Fitting a nanobody to a DUF3892 domain

How can a binder's loops satisfy a surface that mixes hydrophobic side chains, charged groups and polar backbone? Covering the first is usually rewarded, while burying the others without a partner is costly. The site considered here, on a DUF3892 domain-containing protein from Cellulomonas, poses this problem across strand residues such as R9, D22, W25 and E33 to S37, and helical residues A40, V41 and W44.

Target sequence: MSIRITHIRLSDGIRDHEHITDVRWTSREDHGEGVSSSAAVVKWIDKEGGRAFVGSNGTEQRVTTVHPAFGTAHLRTCADGSWTDNLLALDEF

Starting nanobody: QVQLQESGGGLVQAGGSLRLSCAASGRTISDYVMGWFRKAPGKEREFVAAITAGSGSAYYADSVKGRFAFSRDNAKNTVYLQMNSLKPEDTAVYYCVASDSSLVAYYNPNSWDYWGQGTQVTVSS

Predicted structure:
């Protein structure tokens, strides 16, 4: 299964990757909708082979997990081997 | 597989509080995304809250956010739903639910693999 993340929820209104608490998403295969915590998506990608994306046309980017030595595991988009900030550009919900 | 048993339901006046418990058996709940649904007469089953596996972060339906608190006690293999500032609209049978998958479509009842028997909550005006 693969998902497209469409919205983010932020703790304390702080717009950075470690403050994304939840995401709203749609399934790319059957168009089902869901809301999940960022921690759940991290585990789903790492342990269950999940694939997540932001965008839909020529701007689609893969979502990957980041595991800092200090701090909270979180989600980031990636393009051409470099981190990007497309998750932070999403609308809040 | 896991078996889920709810408790703590009852009759309460509007503005009051109740704490629901869901005891799990058969498996350790630390591996499960846990949740609560409710069904009022004449309505479809409604998502109330979810808590992630492990130490758990909680997510709430908008209708209960700020009033309900969902917590997990992995040592007791139990989850709790603290319901505060209860309204007559909260009257329903409350179901504890669980899923094997880390990614759950919270609002979709069919995304949840295991269901408890339900406990009645009645909020009088």

All structures and changes in binding below are computed, not measured. Numbering is sequential along each chain and follows no antibody scheme. Each step makes one or more swaps in the running best, which at first is the starting nanobody.

1. V104E replaces a CDR3 valine whose backbone hydrogen-bonds to target S36. The binder bearing it is predicted to underperform the running best, and the swap is dropped. No reliable pose emerges, so the new contacts are unknown. One possibility is that the carboxylate would have to shed water near the target strand without a compensating partner.

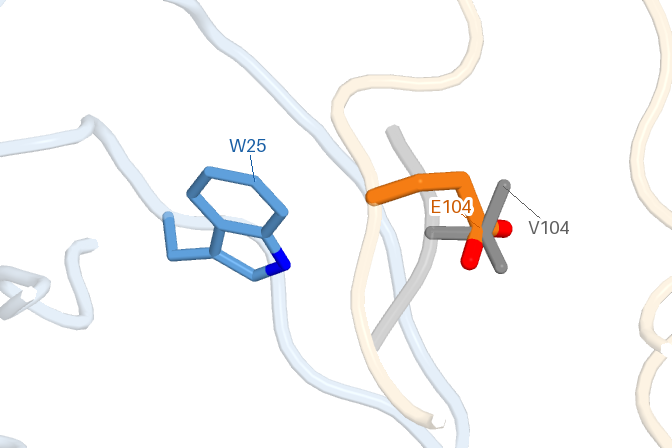
V104E is shown near target W25, with the old side chain gray, the new one orange and the target blue. These views use one predicted model apiece and draw its polar contacts as dashes; the text follows the consensus of the predictions, so the two can differ.

2. Y59P/L103I/Y106F alters a CDR2 tyrosine lying against target D22, V35 and F93, a CDR3 leucine against target M1, I3, W25 and W44, and a CDR3 tyrosine against target V35 and S36. Predicted binding is essentially unaffected, and the starting design stays. In a shifted pose, P59 has no lasting contact, I103 meets target M1, W25, A40, V41 and W44, and F106 touches target V35 and pairs backbones with E33. Gains in CDR3 may offset the loss in CDR2.

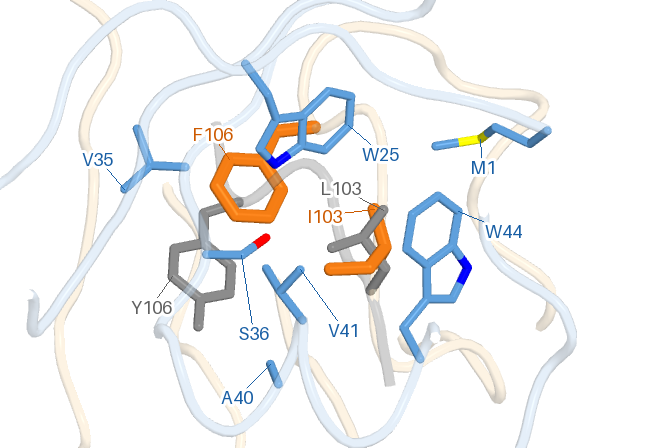
L103I and Y106F are shown with target residues including W25, V35, A40 and W44.

3. Y59R/S102G/Y106F changes the same two tyrosines, plus a CDR3 serine that rests on target K43 and W44 and hydrogen-bonds to E48. For this variant, computed affinity falls relative to the running best, and nothing is kept. Its placement is too uncertain to read. Glycine removes a hydrogen-bonding side chain and may loosen the loop, but its share cannot be separated.

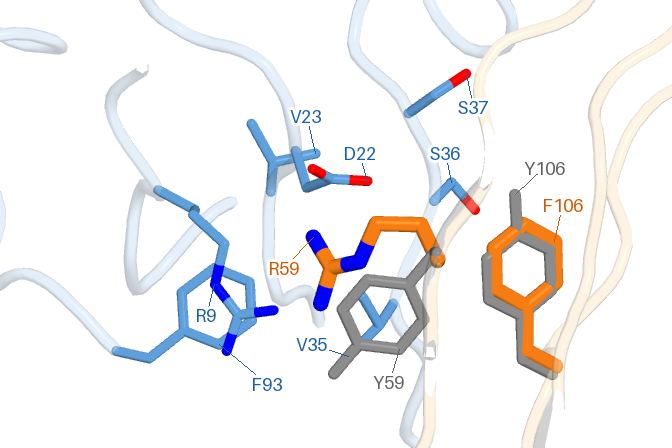
Y59R and Y106F are laid onto the earlier design's pose, near target D22, V35, S36 and F93.

4. Y107G removes a CDR3 ring that leans on target V35. What happens to predicted binding is that it goes up, and this becomes the running best. G107 makes no persistent contact, while binder L103 gains one with target S36. Perhaps the smaller, more flexible residue lets the rest of the loop settle better. A side chain can touch the target without being an asset.

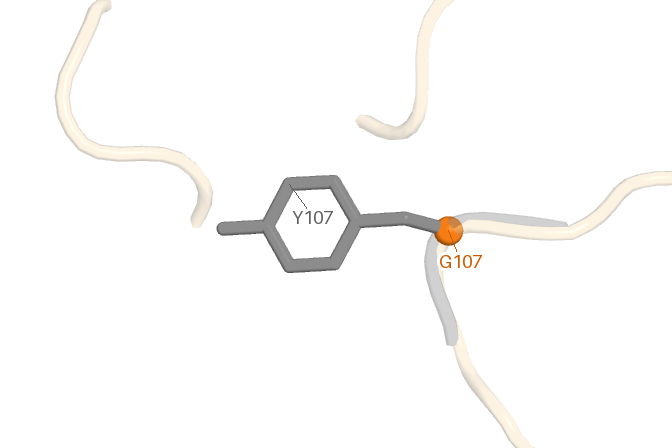
Y107G is shown with the old binder laid onto the new pose and no target residue close enough to draw.

5. A53W/S102Y/Y106F changes a CDR2 alanine with no stable contact, the serine now touching target W44 and bonding to E48, and the tyrosine now bonding to the backbones of target E33 and V35. The binder bearing these swaps is predicted to outperform the running best, and all three carry forward. W53 lies against target A39, A40 and K43, with a backbone hydrogen bond to S37. Y102 spreads over target A40, K43, W44, K47 and E48, while F106 keeps the target E33 bond and covers G34 and V35. The added rings plausibly bury more of the helix, though no swap is isolated.

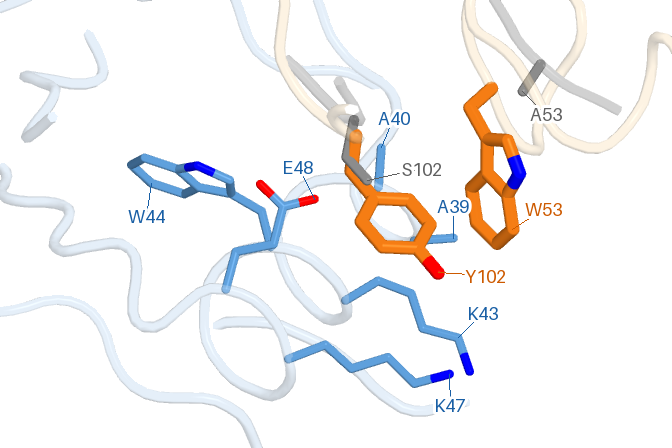
S102Y and A53W are shown with target A39, A40, K43, W44, K47 and E48.

6. L103W enlarges the leucine nestled among target I3, W25, S36, A40, V41 and W44. Modelled binding improves, and the swap is kept. W103 touches all of these except I3, and its broad indole probably fills this largely hydrophobic patch better. The pose also moves: binder W53 leaves target A39, A40 and K43 for packing and a backbone hydrogen bond with R9, and binder T52 reaches target F93. Some of the benefit may come from that rearrangement.

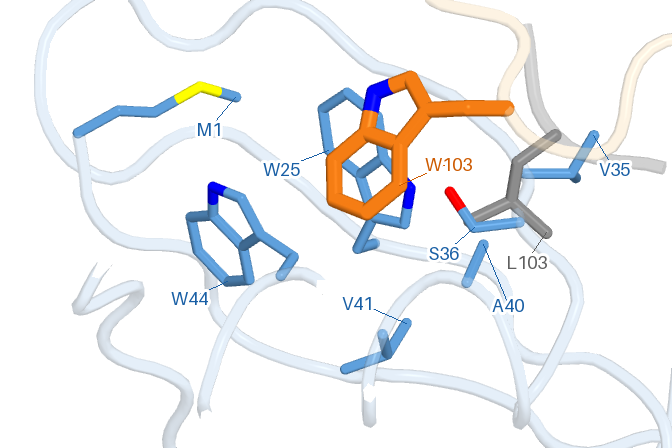
L103W is shown among target W25, S36, A40, V41 and W44, with the old binder laid onto the new pose.

7. T52I replaces the CDR2 threonine touching target F93. For this variant, predicted affinity falls sharply, and the running best stands. I52 still touches target F93, but binder W53 no longer rests on target R9 and D22. In this setting, the larger, hydroxyl-free side chain seems to unsettle its neighbour.

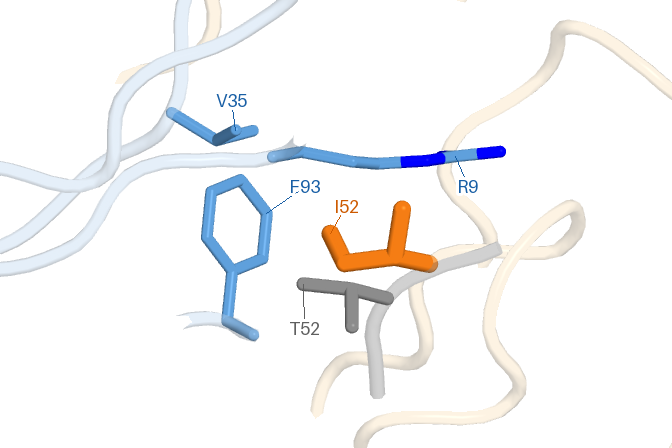
T52I is shown with target R9, V35 and F93.

8. Y59F/Y102W/F106Y exchanges three aromatics: Y59 rests on target R24, Y102 pairs backbones with target S37, and F106 lies along target E33 to V35. What happens to computed binding is that it goes far down, and the set is discarded. With no dependable pose, contacts cannot explain the loss. Even swaps within the aromatic family alter size and hydrogen bonding.

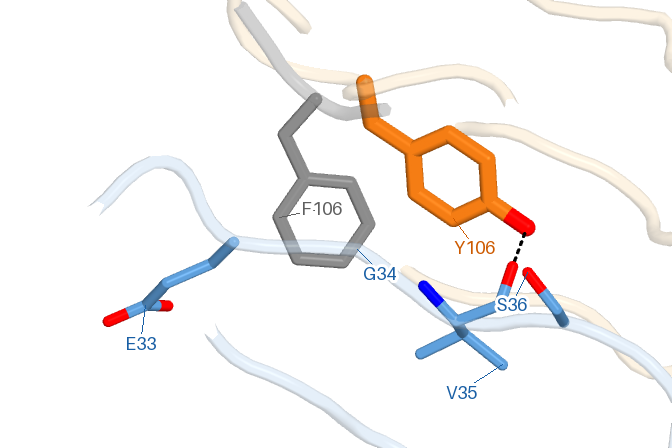
F106Y is shown with target E33, G34, V35 and S36.

9. W53K/A58T/W103L changes the tryptophan on target R9, D22 and V35, a CDR2 alanine with no regular contact, and the tryptophan in the target's W25 and W44 patch. The binder bearing them is expected to underperform the running best and is set aside. K53 only grazes target S37, and T58 only grazes target R9. L103 still occupies the patch, but binder Y102 and V104 lose their backbone bonds to target S37 and V35. Less aromatic surface and weaker strand pairing are both plausible costs.

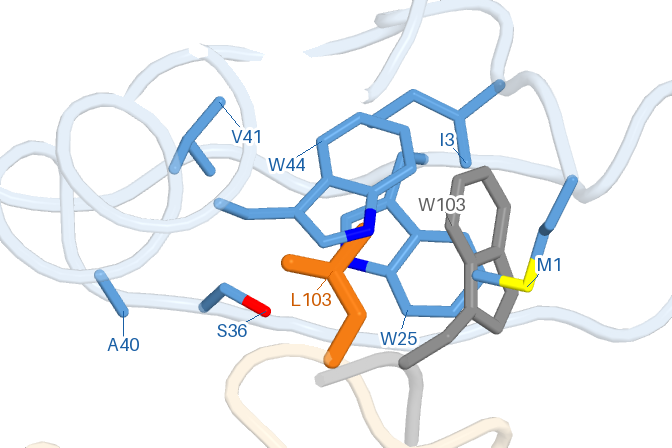
W103L is shown among target M1, I3, W25, V41 and W44, with the old binder laid onto the new pose.

10. V33P/V104F/A105V alters a CDR1 valine that brushes target V35, the CDR3 valine that pairs backbones with it, and an alanine against target W25. Predicted binding suffers badly, so none is kept. No trustworthy pose is found. Extra bulk at binder positions 104 and 105 might crowd the strand pairing, or proline might distort CDR1.

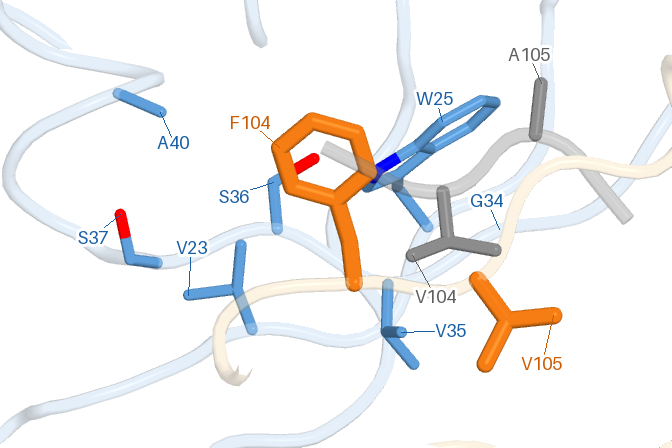
V104F and A105V are laid onto the earlier design's pose, near target W25, G34, V35 and S36.

11. T52V/Y59D/F106Y changes the residues touching target F93, R24 and the E33 to V35 stretch, respectively. For this variant, modelled affinity falls steeply, leaving the running best in place. V52 moves to target V35, and Y106 keeps the phenylalanine's contacts. D59 forms a salt bridge with target R24 but sits near the like charge of target E33, while binder W53 loses target R9 and D22. Repulsion and lost packing may outweigh the new ion pair.

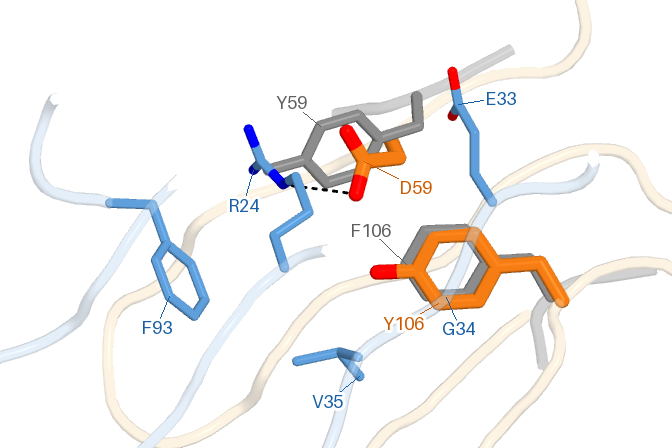
F106Y and Y59D are shown with target R24, E33, G34, V35 and F93.

12. T52A/Y102M/F106Y replaces the threonine on target F93, the tyrosine on target S37 and the phenylalanine along target E33 to V35. Predicted binding goes down a long way, and the swaps are dropped. In an altered pose, A52 just skims target D22 and V35, M102 touches target A40 with a backbone hydrogen bond to S36, and Y106 adds a bond to the target V35 backbone. CDR2 gains hydrogen bonds to target R9 and D22, yet binder W53 loses both residues. New polar contacts apparently do not repay what is lost.

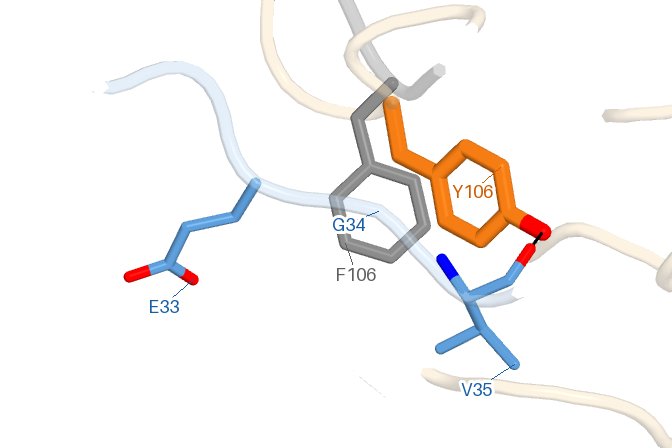
F106Y is shown beside target E33, G34 and V35.

13. D31L/T52I/A105S changes a CDR1 aspartate with no lasting contact, the threonine on target F93 and the alanine on target W25. The binder bearing them is predicted to outperform the running best and takes its place. L31 makes no stable contact either, I52 rests on target V35, and S105 stays on target W25. Binder W53 again loses target R9 and D22, but now binder Y32 hydrogen-bonds to target D22 and packs against it and V35. This compensation may explain why T52I, costly alone in step 7, is acceptable here. Which companion swap allows it is unresolved.

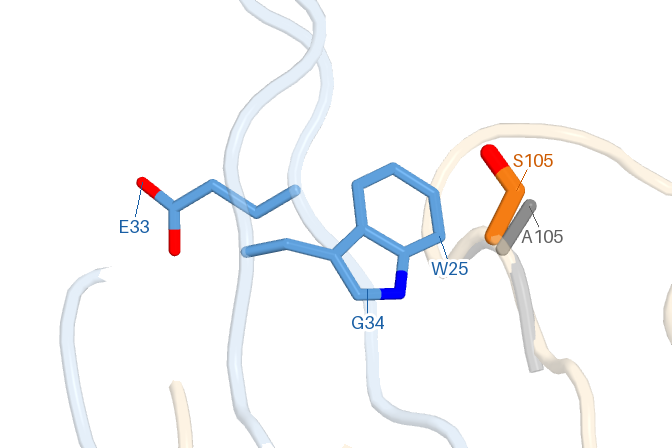
A105S is shown with target W25, E33 and G34.

14. W103Y/S105G/F106L shrinks three CDR3 residues, which cover the target's hydrophobic patch, W25 and the E33 to V35 stretch. Computed binding suffers greatly, and the running best is unchanged. The variant has no convincing placement. Reduced packing and a floppier loop are reasonable guesses at the cause.

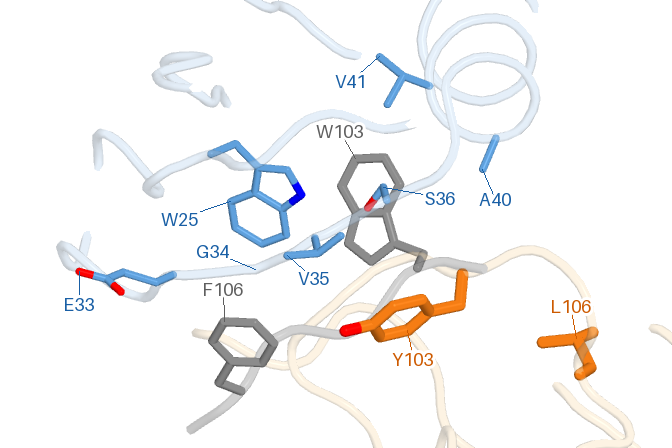
W103Y and F106L are shown with target residues including W25, E33, V35, A40 and V41.

15. Y32Q/Y59K/Y102N removes three tyrosines: Y32 engages target D22 and V35 to S37, Y59 touches target R24, and Y102 pairs with target S37. For this variant, predicted affinity falls far below that of the running best, which is retained. Q32 loses its hold on the target, K59 forms a salt bridge with target E33, and N102 keeps the backbone bond and touches target A40. Losing the Y32 network is a likely contributor, and again a salt bridge does not rescue the set.

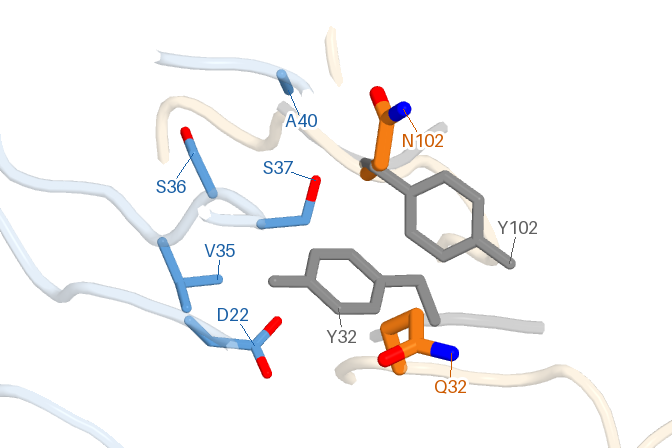
Y102N and Y32Q are shown with target D22, V35, S36, S37 and A40.

16. I52G/Y102P/S105R replaces the residues lying on target V35, S37 and W25, respectively. What happens to modelled binding is that it goes down heavily, and nothing carries forward. G52 only brushes target R9, P102 keeps the backbone bond to target S37, and R105 stays on target W25 while forming a salt bridge with D30. Binder Y32, though unchanged, loses target D22 and V35, suggesting that its position depends on the residues around it.

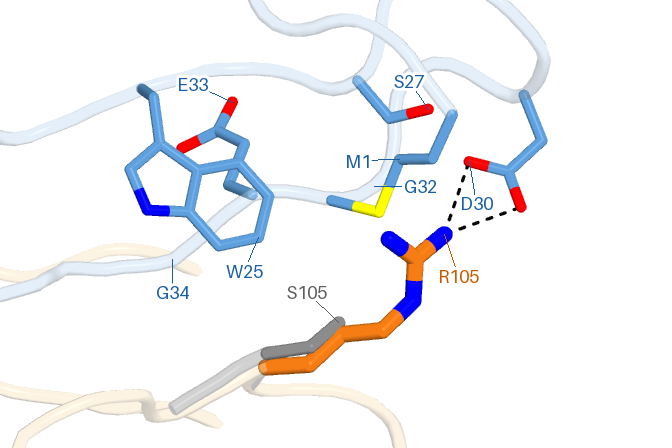
S105R is shown with target residues including W25, S27, D30 and E33.

17. Y32P/I52M/S55D changes the tyrosine bonded to target D22 and S37, the isoleucine on target V35, and a CDR2 serine at the edge of target R9. Predicted binding suffers severely, and the set is rejected. No pose is reliable enough to interpret. Proline cannot supply the tyrosine's ring or hydroxyl, though the other swaps may also contribute.

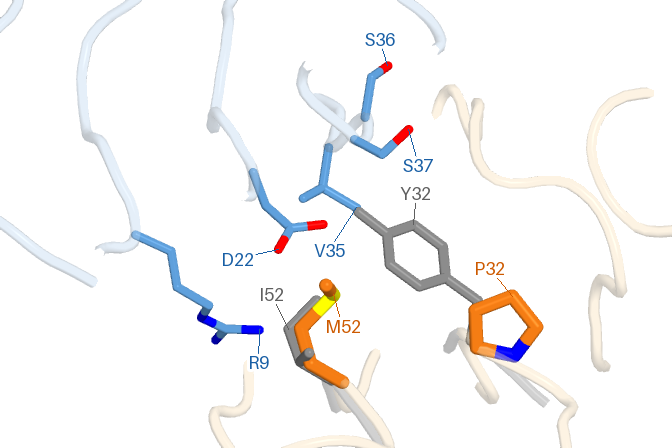
Y32P and I52M are shown with target R9, D22, V35, S36 and S37.

The overall best is the design from step 13, carrying D31L/T52I/A53W/S102Y/L103W/A105S/Y106F/Y107G. It is predicted to bind far better than the starting nanobody, and its interface is modelled with confidence.

Final nanobody: QVQLQESGGGLVQAGGSLRLSCAASGRTISLYVMGWFRKAPGKEREFVAAIIWGSGSAYYADSVKGRFAFSRDNAKNTVYLQMNSLKPEDTAVYYCVASDSYWVSFGNPNSWDYWGQGTQVTVSS

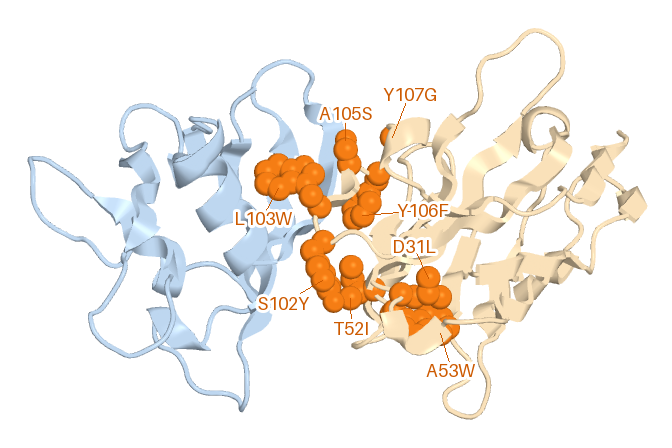
The final complex is shown with the target pale blue, the binder pale orange and the side chains that differ from the start as orange spheres.

The predictions favor a CDR3 that runs along the target strand, with binder Y102, V104 and F106 pairing backbones with target S37, V35 and E33. They favor a large hydrophobic ring at binder position 103, where tryptophan beats leucine against target W25, A40, V41 and W44, and glycine over tyrosine at 107. Both preferences rest on single swaps. Tyrosine at 102, a small alanine or serine at 105 and phenylalanine at 106 have support only from combinations.

Outside CDR3, the favored arrangement has binder Y32 bonding to target D22, binder I52 on target V35 and binder Y59 on target R24, although that isoleucine fares well only alongside D31L/A105S. The predictions discourage glutamate at binder position 104 and, less directly, added bulk at 104 and 105, stripping the interface of its aromatic rings, or giving up ring packing against target D22 without a replacement. They give no encouragement to trading that packing for salt bridges.